Q: The target is the polymerase beta domain protein region protein from Bacteria, with this sequence: MNDLDKIILINIIKEQLPNAKICLFGSRARNDNKPKSDIDLAIDIGQKIESQTMSKIKENIEECIIPFTVDIVDINNVQNDFKIQILKDCMVWKI
The starting minibinder is: SEAARLKARLERMKRRYPELVREVYVSAERYGLSREYVRMALRAIRVRLPRFERYVRRVVAREAAQ

Predicted complex (target, then binder):
């Protein structure tokens, strides 16, 4: 994963959610990923993200040039155990 | 309806496909992307449209059966 991937993904998300905090988690955040591993992102806006907004973000990600599967989750709409797991490994993304 | 929304998205993807291919080459020059990354990106773009079109056909068929 390179700087272009990060720039594109942040811009897609912030187009819909300008104030979102975006965190990389999972194997890529731990540096134990395979070269083709998914990109796992957690989004935090302080409240649940509307379903239509999440769908739009997912569509825009699927239609960009990035050759990886990107999984996004709403940190405010996951079970507490999963939230704790995400926060354990997460790395805040900024441009 | 979901079928109508997906059909509209399919049309948008058809129009955007040449732009995505162009964007890979522009980005490769600007950001110094490796030959392997470019190849992976072009492959991913090439399979995206037919895969999505098959999905849209399944949704259209499902709604027609309701």
């Amino acid at each position: 994963m390179n700087d272009l991937d990060k720039i594109i993904l942040i811009n897609i998300i912030k187009e819909q959610l300008p104030n979102a905090k975006i965190c990389l988690f999972g194997s890529r955040a731990r540096n134990d990923n395979k070269p083709k591993s998914d990109i796992d992102l957690a989004i935090d806006i302080g409240q649940k993200i509307e379903s239509q907004t999440m769908s739009k973000i997912k569509e825009n990600i699927e239609e960009c040039i990035i050759p990886f599967t990107v999984d996004i989750v709403d940190i405010n709409n996951v079970q507490n155990d999963f939230k704790i797991q995400i926060l354990k490994d997460c790395m805040v993304w900024k441009i | 309806s979901e079928a109508a929304r997906l059909k509209a998205r399919l049309e948008r993807m058809k129009r955007r496909y040449p732009e995505l291919v162009r964007e890979v080459y522009v980005s490769a020059e600007r950001y110094g992307l490796s030959r392997e990354y470019v190849r992976m990106a072009l492959r991913a773009i090439r399979v995206r449209l037919p895969r999505f079109e098959r999905y849209v056909r399944r949704v259209v068929a499902r709604e027609a059966a309701q």
Every structure and every effect discussed here is computed from modelled interfaces, and none is measured by experiment. What does R48L, in the binder's helix 2, do?

A: It brings a large predicted loss. In the starting design, the side chain of R48 hydrogen-bonds to the backbone of the target's E62, C64 and I66, and also lies against E62. With L48 the model settles on no reliable way of docking the binder, so there are no new contacts to read. A likely reason is polarity: leucine's side chain cannot form hydrogen bonds, so those backbone groups lose their partner. R48 stays.

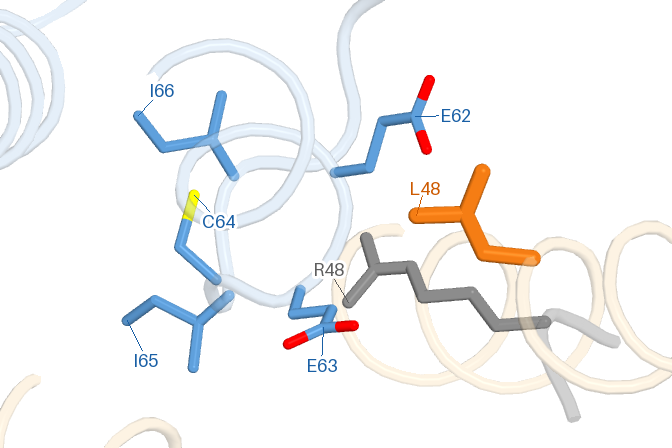
R48L, with the old side chain gray, the new one orange and the target's E62, E63, C64, I65 and I66 blue, the variant laid onto the earlier design's pose. The close-ups each come from a single predicted structure, whose polar contacts are dashed; the text goes by what most predictions agree on, which may be fewer bonds.

Q: And R9Q, in helix 1?

A: This variant is predicted to weaken binding, by a plain margin. R9 forms salt bridges with three acidic residues of the target, E59, E62 and E63, and rests against E59 as well. Q9 still rests against E59, but all three salt bridges are gone. Glutamine is polar but uncharged, which probably makes it a poorer match for a cluster of negative charge. The running best remains the starting design.

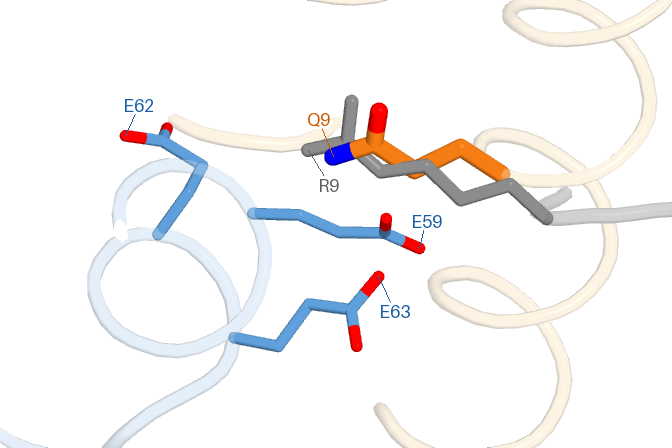
R9Q, with the old and new side chains shown beside the target's E59, E62 and E63.

Q: Take three mutations together: R16H/S27V/Y37K. The first two are in helix 1, the third in helix 2.

A: The calculation strongly disfavors this combination. R16 has only slight contact with the target's E63, and S27 only slight contact with L4 and I65. Y37 does much more: it hydrogen-bonds to the target's D5 and lies against D5, P67 and F68. The triple variant has no dependable modelled pose, so the loss can't be assigned to any one mutation. Y37K may well contribute, since lysine has no aromatic ring to set against P67 and F68. None of the three is kept.

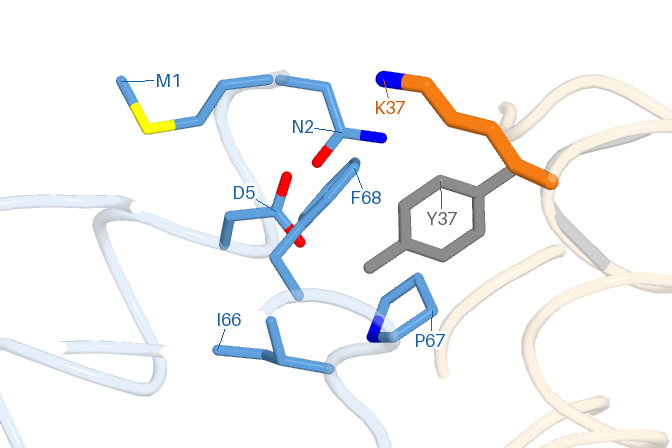
Y37K from the triple variant, laid onto the earlier design's pose, with the target's M1, N2, D5, I66, P67 and F68.

Q: What about L20P, in the middle of helix 1?

A: By the model, this variant is far less likely to bind. L20 sits against the target's E63 and C64, and once proline replaces it the predicted docking is no longer reliable. The side-chain contacts may matter less here than the backbone: proline tends to break or kink a helix, and helix 1 carries much of this interface. L20 is retained.

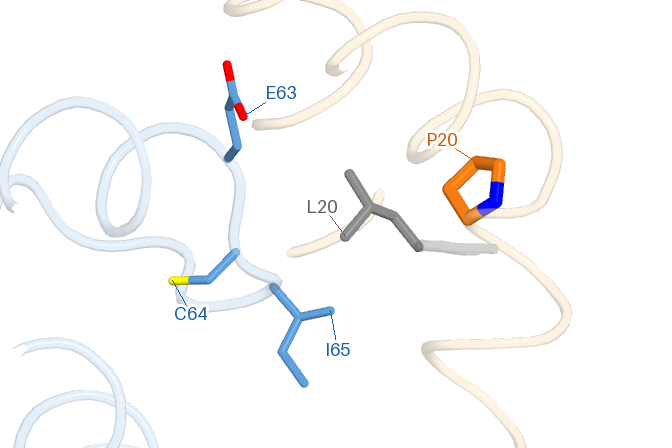
L20P, the variant laid onto the earlier design's pose, near the target's E63, C64 and I65.

Q: Now R9H/A41V/R48D, with position 9 in helix 1 and the other two in helix 2.

A: The complex is predicted to be strongly destabilized. The starting design has R9 bridging to the target's E59, E62 and E63, A41 in light contact with I65 and P67, and R48 hydrogen-bonding to the backbone of E62, C64 and I66. No trustworthy pose comes out for the variant, and the three effects can't be separated. One plausible contributor is charge, because D48 would put a negative side chain near the target's E62, where a positive one had been. All three positions keep their original residues.

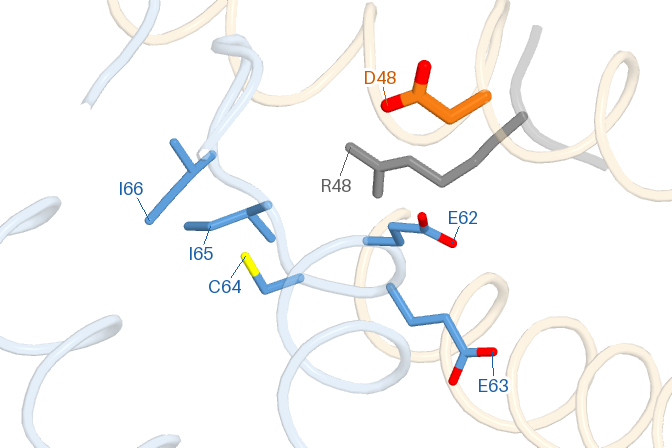
R48D from the triple variant, laid onto the earlier design's pose, with the target's E62, E63, C64, I65 and I66.

Q: How does Y31Q fare, toward the end of helix 1?

A: It brings a large predicted loss. Y31 lies against the target's L4, whereas Q31 has only a faint contact with it. The binder also shifts in its modelled pose, and contacts far from the mutation disappear: R9 loses its salt bridge with the target's E62, and R48 loses both its hydrogen bond to the E62 backbone and its packing there. Glutamine is polar and has no ring, so it probably offers L4 a poorer surface than tyrosine does. Y31 is kept.

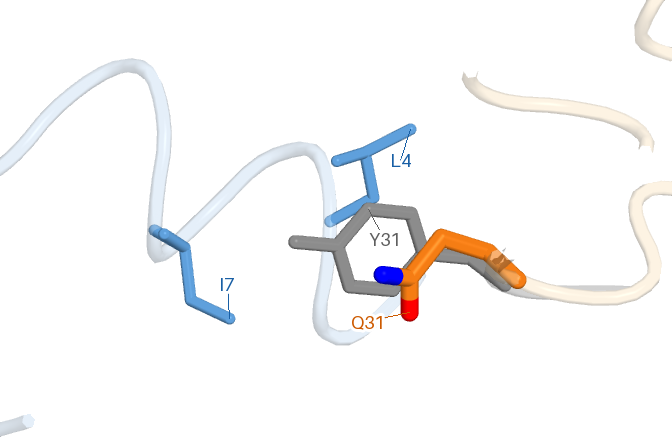
Y31Q, with the old and new side chains near the target's L4 and I7.

Q: Next, R9H/L20W/R48W, two mutations in helix 1 and one in helix 2.

A: The model makes this variant much less likely to bind. It replaces the acid-bridging R9, the L20 that touches the target's E63 and C64, and the R48 that hydrogen-bonds to the backbone of E62, C64 and I66. Again the binder has no well-defined predicted placement, so no single mutation can be blamed. Size may be part of it, as two bulky tryptophans have to fit where a leucine and an arginine were. The starting design is still the running best.

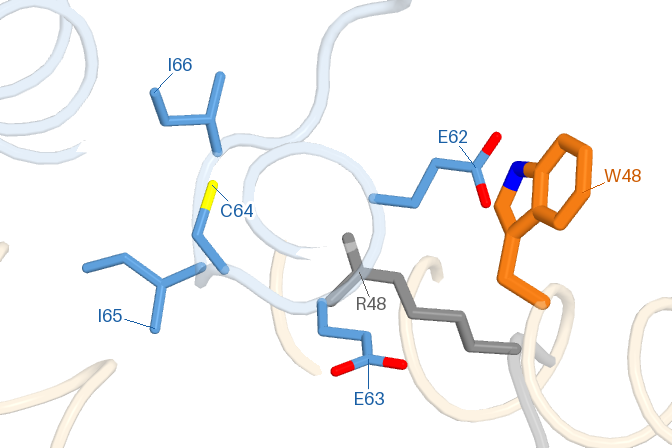
R48W from the triple variant, laid onto the earlier design's pose, with the target's E62, E63, C64, I65 and I66.

Q: Back to position 31, this time with Y31W.

A: The calculation favors it, with a plain gain. W31 keeps the contact with the target's L4 and adds one with I7. Elsewhere, R16 now hydrogen-bonds to the backbone of the target's E63, and M40 comes up against K36. Tryptophan is aromatic like tyrosine but larger, which probably lets it cover more of this greasy patch. The mutation is carried forward, so the running best now has W31.

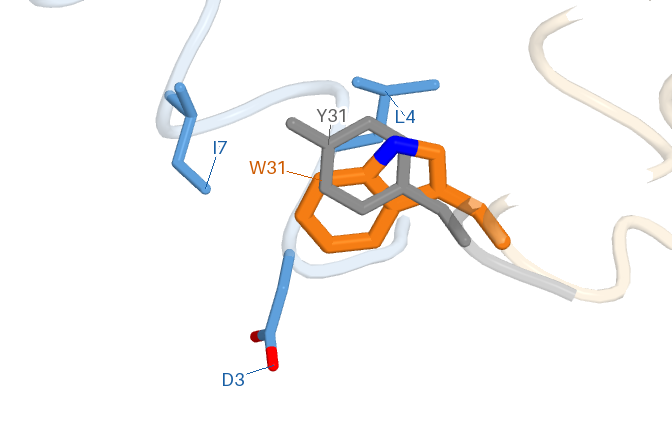
Y31W, with the old and new side chains beside the target's D3, L4 and I7.

Q: With W31 in place, what does E23L do in helix 1?

A: Binding is predicted to weaken greatly. E23 has only slight contact with the target's I65, and the model finds no convincing pose once it is leucine. The contacts don't explain so large a loss; judged on polarity alone, leucine beside an isoleucine would look reasonable. E23 stays, and the running best is unchanged.

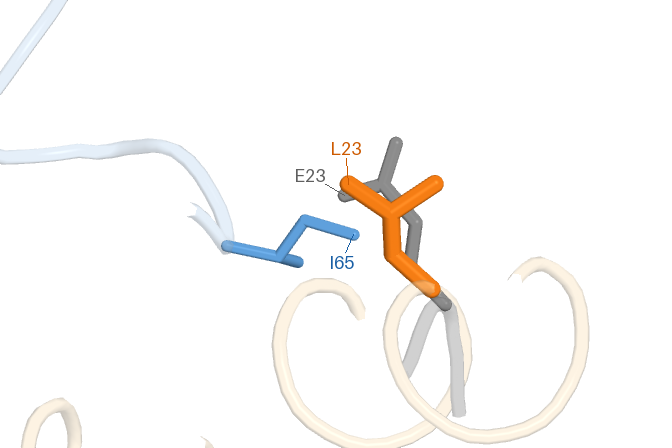
E23L, the variant laid onto the earlier design's pose, with the target's I65.

Q: And R5L, near the start of helix 1?

A: The prediction is essentially level. R5 forms a salt bridge with the target's E59, while L5 has no lasting contact with the target at all. Losing a charge pair for no visible cost suggests that this one adds little, perhaps because R9 also serves E59. With no gain to justify the change, R5 is kept.

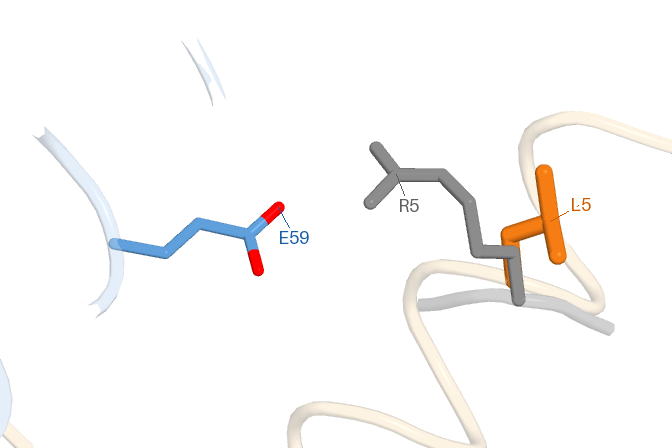
R5L, with the old and new side chains near the target's E59.

Q: S27G, also in helix 1?

A: A large predicted loss follows. S27 makes only light contact with the target's L4 and I65, yet the glycine variant has no dependable docked pose. So little contact can hardly account for the drop. Glycine has no side chain and makes a helix more flexible, which may be the larger problem. S27 remains.

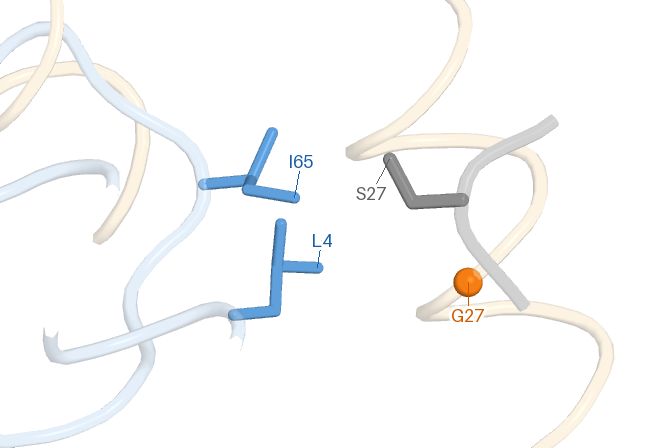
S27G, the variant laid onto the earlier design's pose, with the target's L4 and I65.

Q: What happens with M13R, one turn along helix 1 from R9?

A: This mutation is predicted to stabilize the complex, by a plain margin. M13 lies against the target's E63; R13 does the same and adds a salt bridge to it. I45 also gains contact with the target's I65. There are costs: R9 loses its salt bridge with E62, R16 its hydrogen bond to the E63 backbone, and R48 its hydrogen bond to the E62 backbone. The likely benefit is charge, a positive side chain facing an acidic one. The running best now carries W31 and R13.

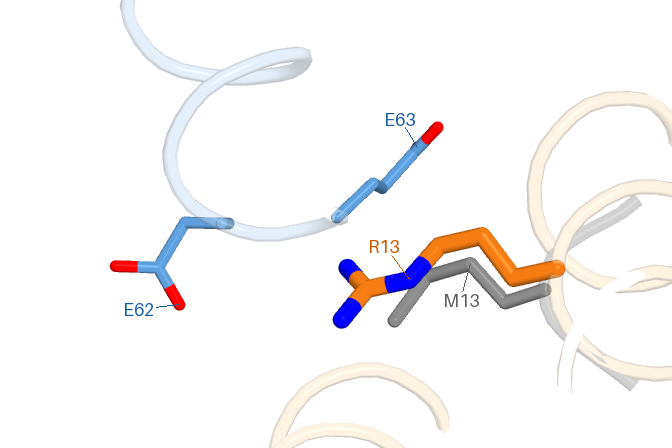
M13R, with the old and new side chains near the target's E62 and E63.

Q: From there, L33M, in the loop between the helices?

A: The calculation strongly disfavors it. L33 rests against the target's L4, and with M33 the model can't place the binder reliably. Both side chains are nonpolar and similar in size, so the contacts give no clear reason for such a drop. L33 is kept.

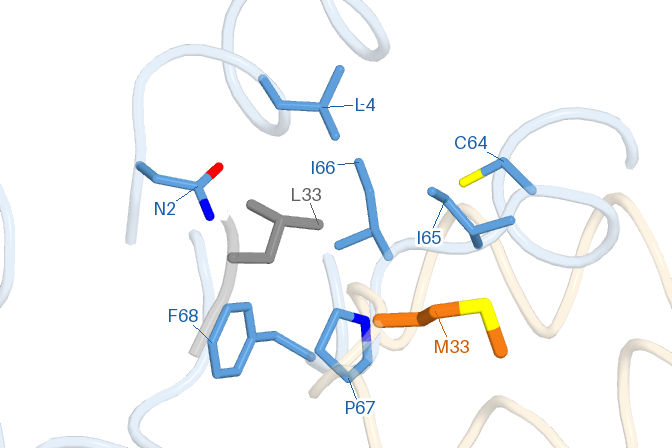
L33M, the variant laid onto the earlier design's pose, with the target's N2, L4, C64, I65, I66, P67 and F68.

Q: A41V on its own, in helix 2?

A: By the model, this variant is much less likely to bind. That is despite a local improvement: A41 only grazes the target's I65 and P67, while V41 sits firmly against both. Other contacts vanish, though, namely L20 with the target's E63, L33 with L4 and Y37 with D5. The added bulk may disturb how the rest of the binder sits, although the contacts don't fully account for the size of the loss. A41 stays for now.

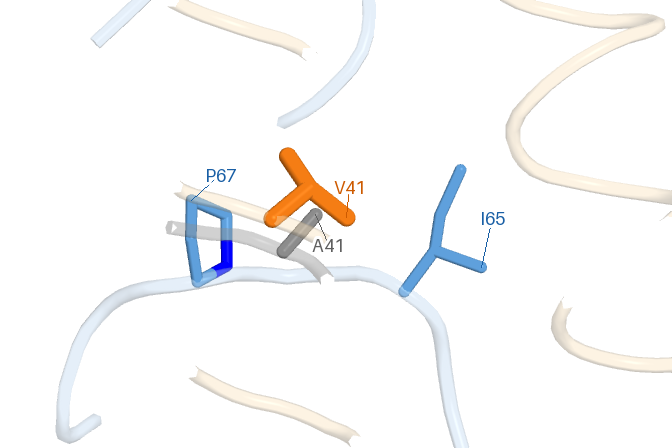
A41V, with the old and new side chains beside the target's I65 and P67.

Q: Does W31Y, which restores the original residue at position 31, change anything?

A: Practically nothing, by prediction. Y31 keeps the contact with the target's L4 but gives up the one with I7. L20 also loses its contact with C64, and I45 its contact with I65. Alongside R13, then, tryptophan's extra reach seems to be worth little, and either aromatic residue appears to serve. W31 remains in the running best.

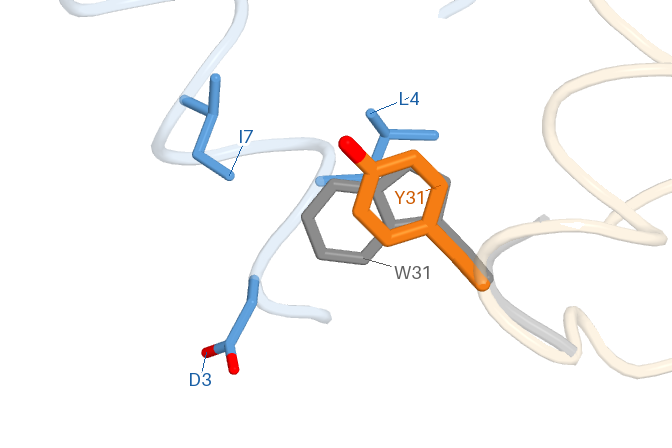
W31Y, with the old and new side chains beside the target's D3, L4 and I7.

Q: Three more together: K7E/A41M/P50E, with position 7 in helix 1 and the others in helix 2.

A: Together they give a plain predicted gain. Only position 41 meets the target: A41 grazes I65 and P67, and M41 lies firmly against both. Positions 7 and 50 have no steady contact before or after. Y37 gains a hydrogen bond to the backbone of the target's N2, and R48 now rests against E62, while L20 loses E63 and C64 and L33 loses L4. Methionine's longer nonpolar side chain plausibly helps beside I65 and P67, but no variant tests it alone, so the credit stays shared. All three mutations join W31 and R13 in the running best.

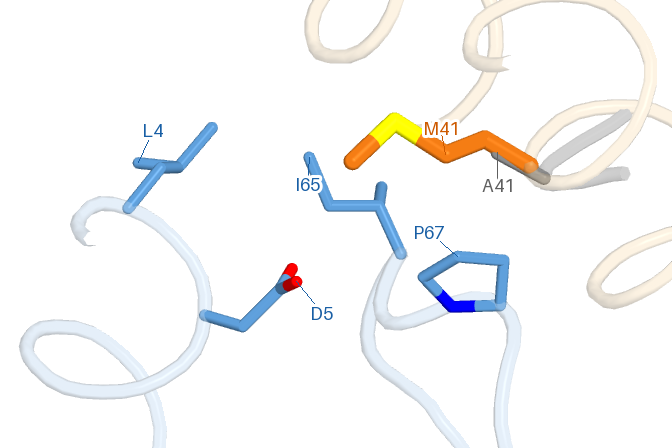
A41M from the triple variant, with the old and new side chains near the target's L4, D5, I65 and P67.

Q: Against that design, what does Y37R do?

A: Binding is predicted to weaken severely. In the running best, Y37 hydrogen-bonds to the target's D5 and to the backbone of N2, and lies against N2, D5, P67 and F68. The variant docks in a different pose, where R37's one listed contact is a salt bridge with the target's D3. A single charge pair is probably a poor exchange for an aromatic ring that can also hydrogen-bond. Y37 stays.

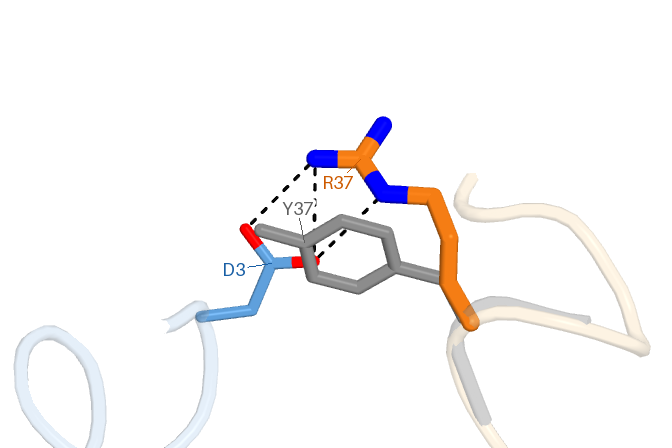
Y37R, with the old binder laid onto the new pose, near the target's D3.

Q: And S27N?

A: It is disfavored by a plain margin. S27 grazes the target's L4 and I65, and N27 has no lasting contact with either. Nearby, W31 moves against I65 but loses D3 and I7, and E23 loses I65. Asparagine is larger than serine and still polar, so it may push its neighbors aside without finding a partner of its own. S27 is kept.

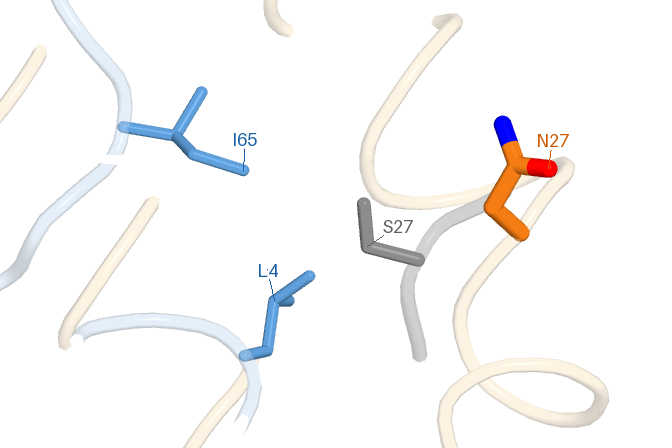
S27N, with the old and new side chains near the target's L4 and I65.

Q: Then R13I/L20F/Y37W, with two mutations in helix 1 and one in helix 2?

A: The complex is predicted to be greatly destabilized. This variant gives up R13's salt bridge with the target's E63, alters L20 where it meets I65, and replaces the Y37 that engages N2, D5, P67 and F68. No reliable pose emerges, and the three contributions can't be told apart. The lost charge at position 13 is one plausible factor, since isoleucine can't pair with E63. None of these mutations is adopted.

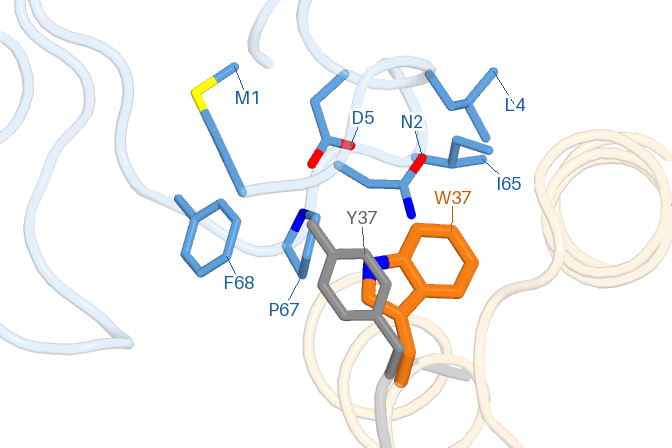
Y37W from the triple variant, laid onto the earlier design's pose, with the target's M1, N2, L4, D5, I65, P67 and F68.

Q: Which design is best overall, then?

A: It is the one carrying K7E/M13R/Y31W/A41M/P50E, with a large predicted gain over the starting design and a confidently modelled interface. Its sequence is: SEAARLEARLERRKRRYPELVREVYVSAERWGLSREYVRMMLRAIRVRLERFERYVRRVVAREAAQ

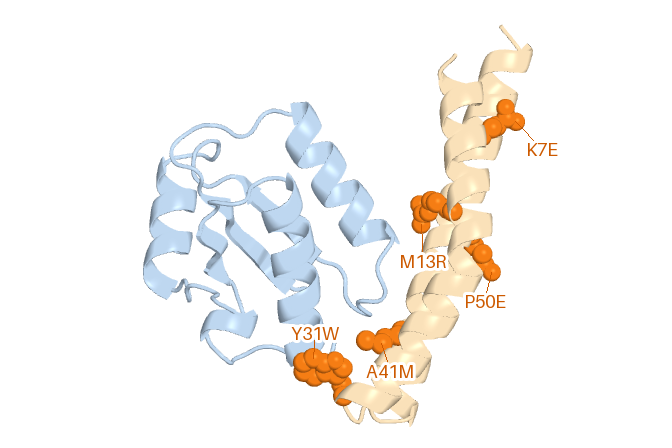
The whole final complex, with the target pale blue, the binder pale orange and the side chains that differ from the start shown as orange spheres.

Q: What does this target want from a binder?

A: The predictions favor matching three kinds of surface. The first is acidic: the target's E59, E62 and E63 call for positive side chains from helix 1. R9 is worth keeping, since losing its charge costs binding in the model, and arginine at 13 helps. Not every charge pair counts equally, as R5 can become leucine at no predicted cost.

The second is the exposed backbone around the target's C64 and I66, where R48 supplies hydrogen bonds from helix 2. Leucine there is strongly disfavored; aspartate and tryptophan appear only in failing combinations, so their own effects are less certain.

The third is greasy. Position 31 needs an aromatic residue near the target's L4: tryptophan or tyrosine, but not glutamine. Y37 suits the area around D5, P67 and F68 with a ring that also hydrogen-bonds; arginine is strongly disfavored there, while lysine and tryptophan were modelled only alongside other mutations. At position 41, near I65 and P67, methionine belongs to a favored combination, whereas valine alone is strongly disfavored.

Some positions are best left alone even where contacts look slight. S27 tolerates neither glycine nor asparagine in the model, and E23L and L33M both bring large predicted losses that the contacts don't explain. L20 should not become proline, which probably disrupts the helix. Adding local contact is no guarantee either: A41V gains some and still loses overall, so a mutation is best judged by what it does to the whole interface.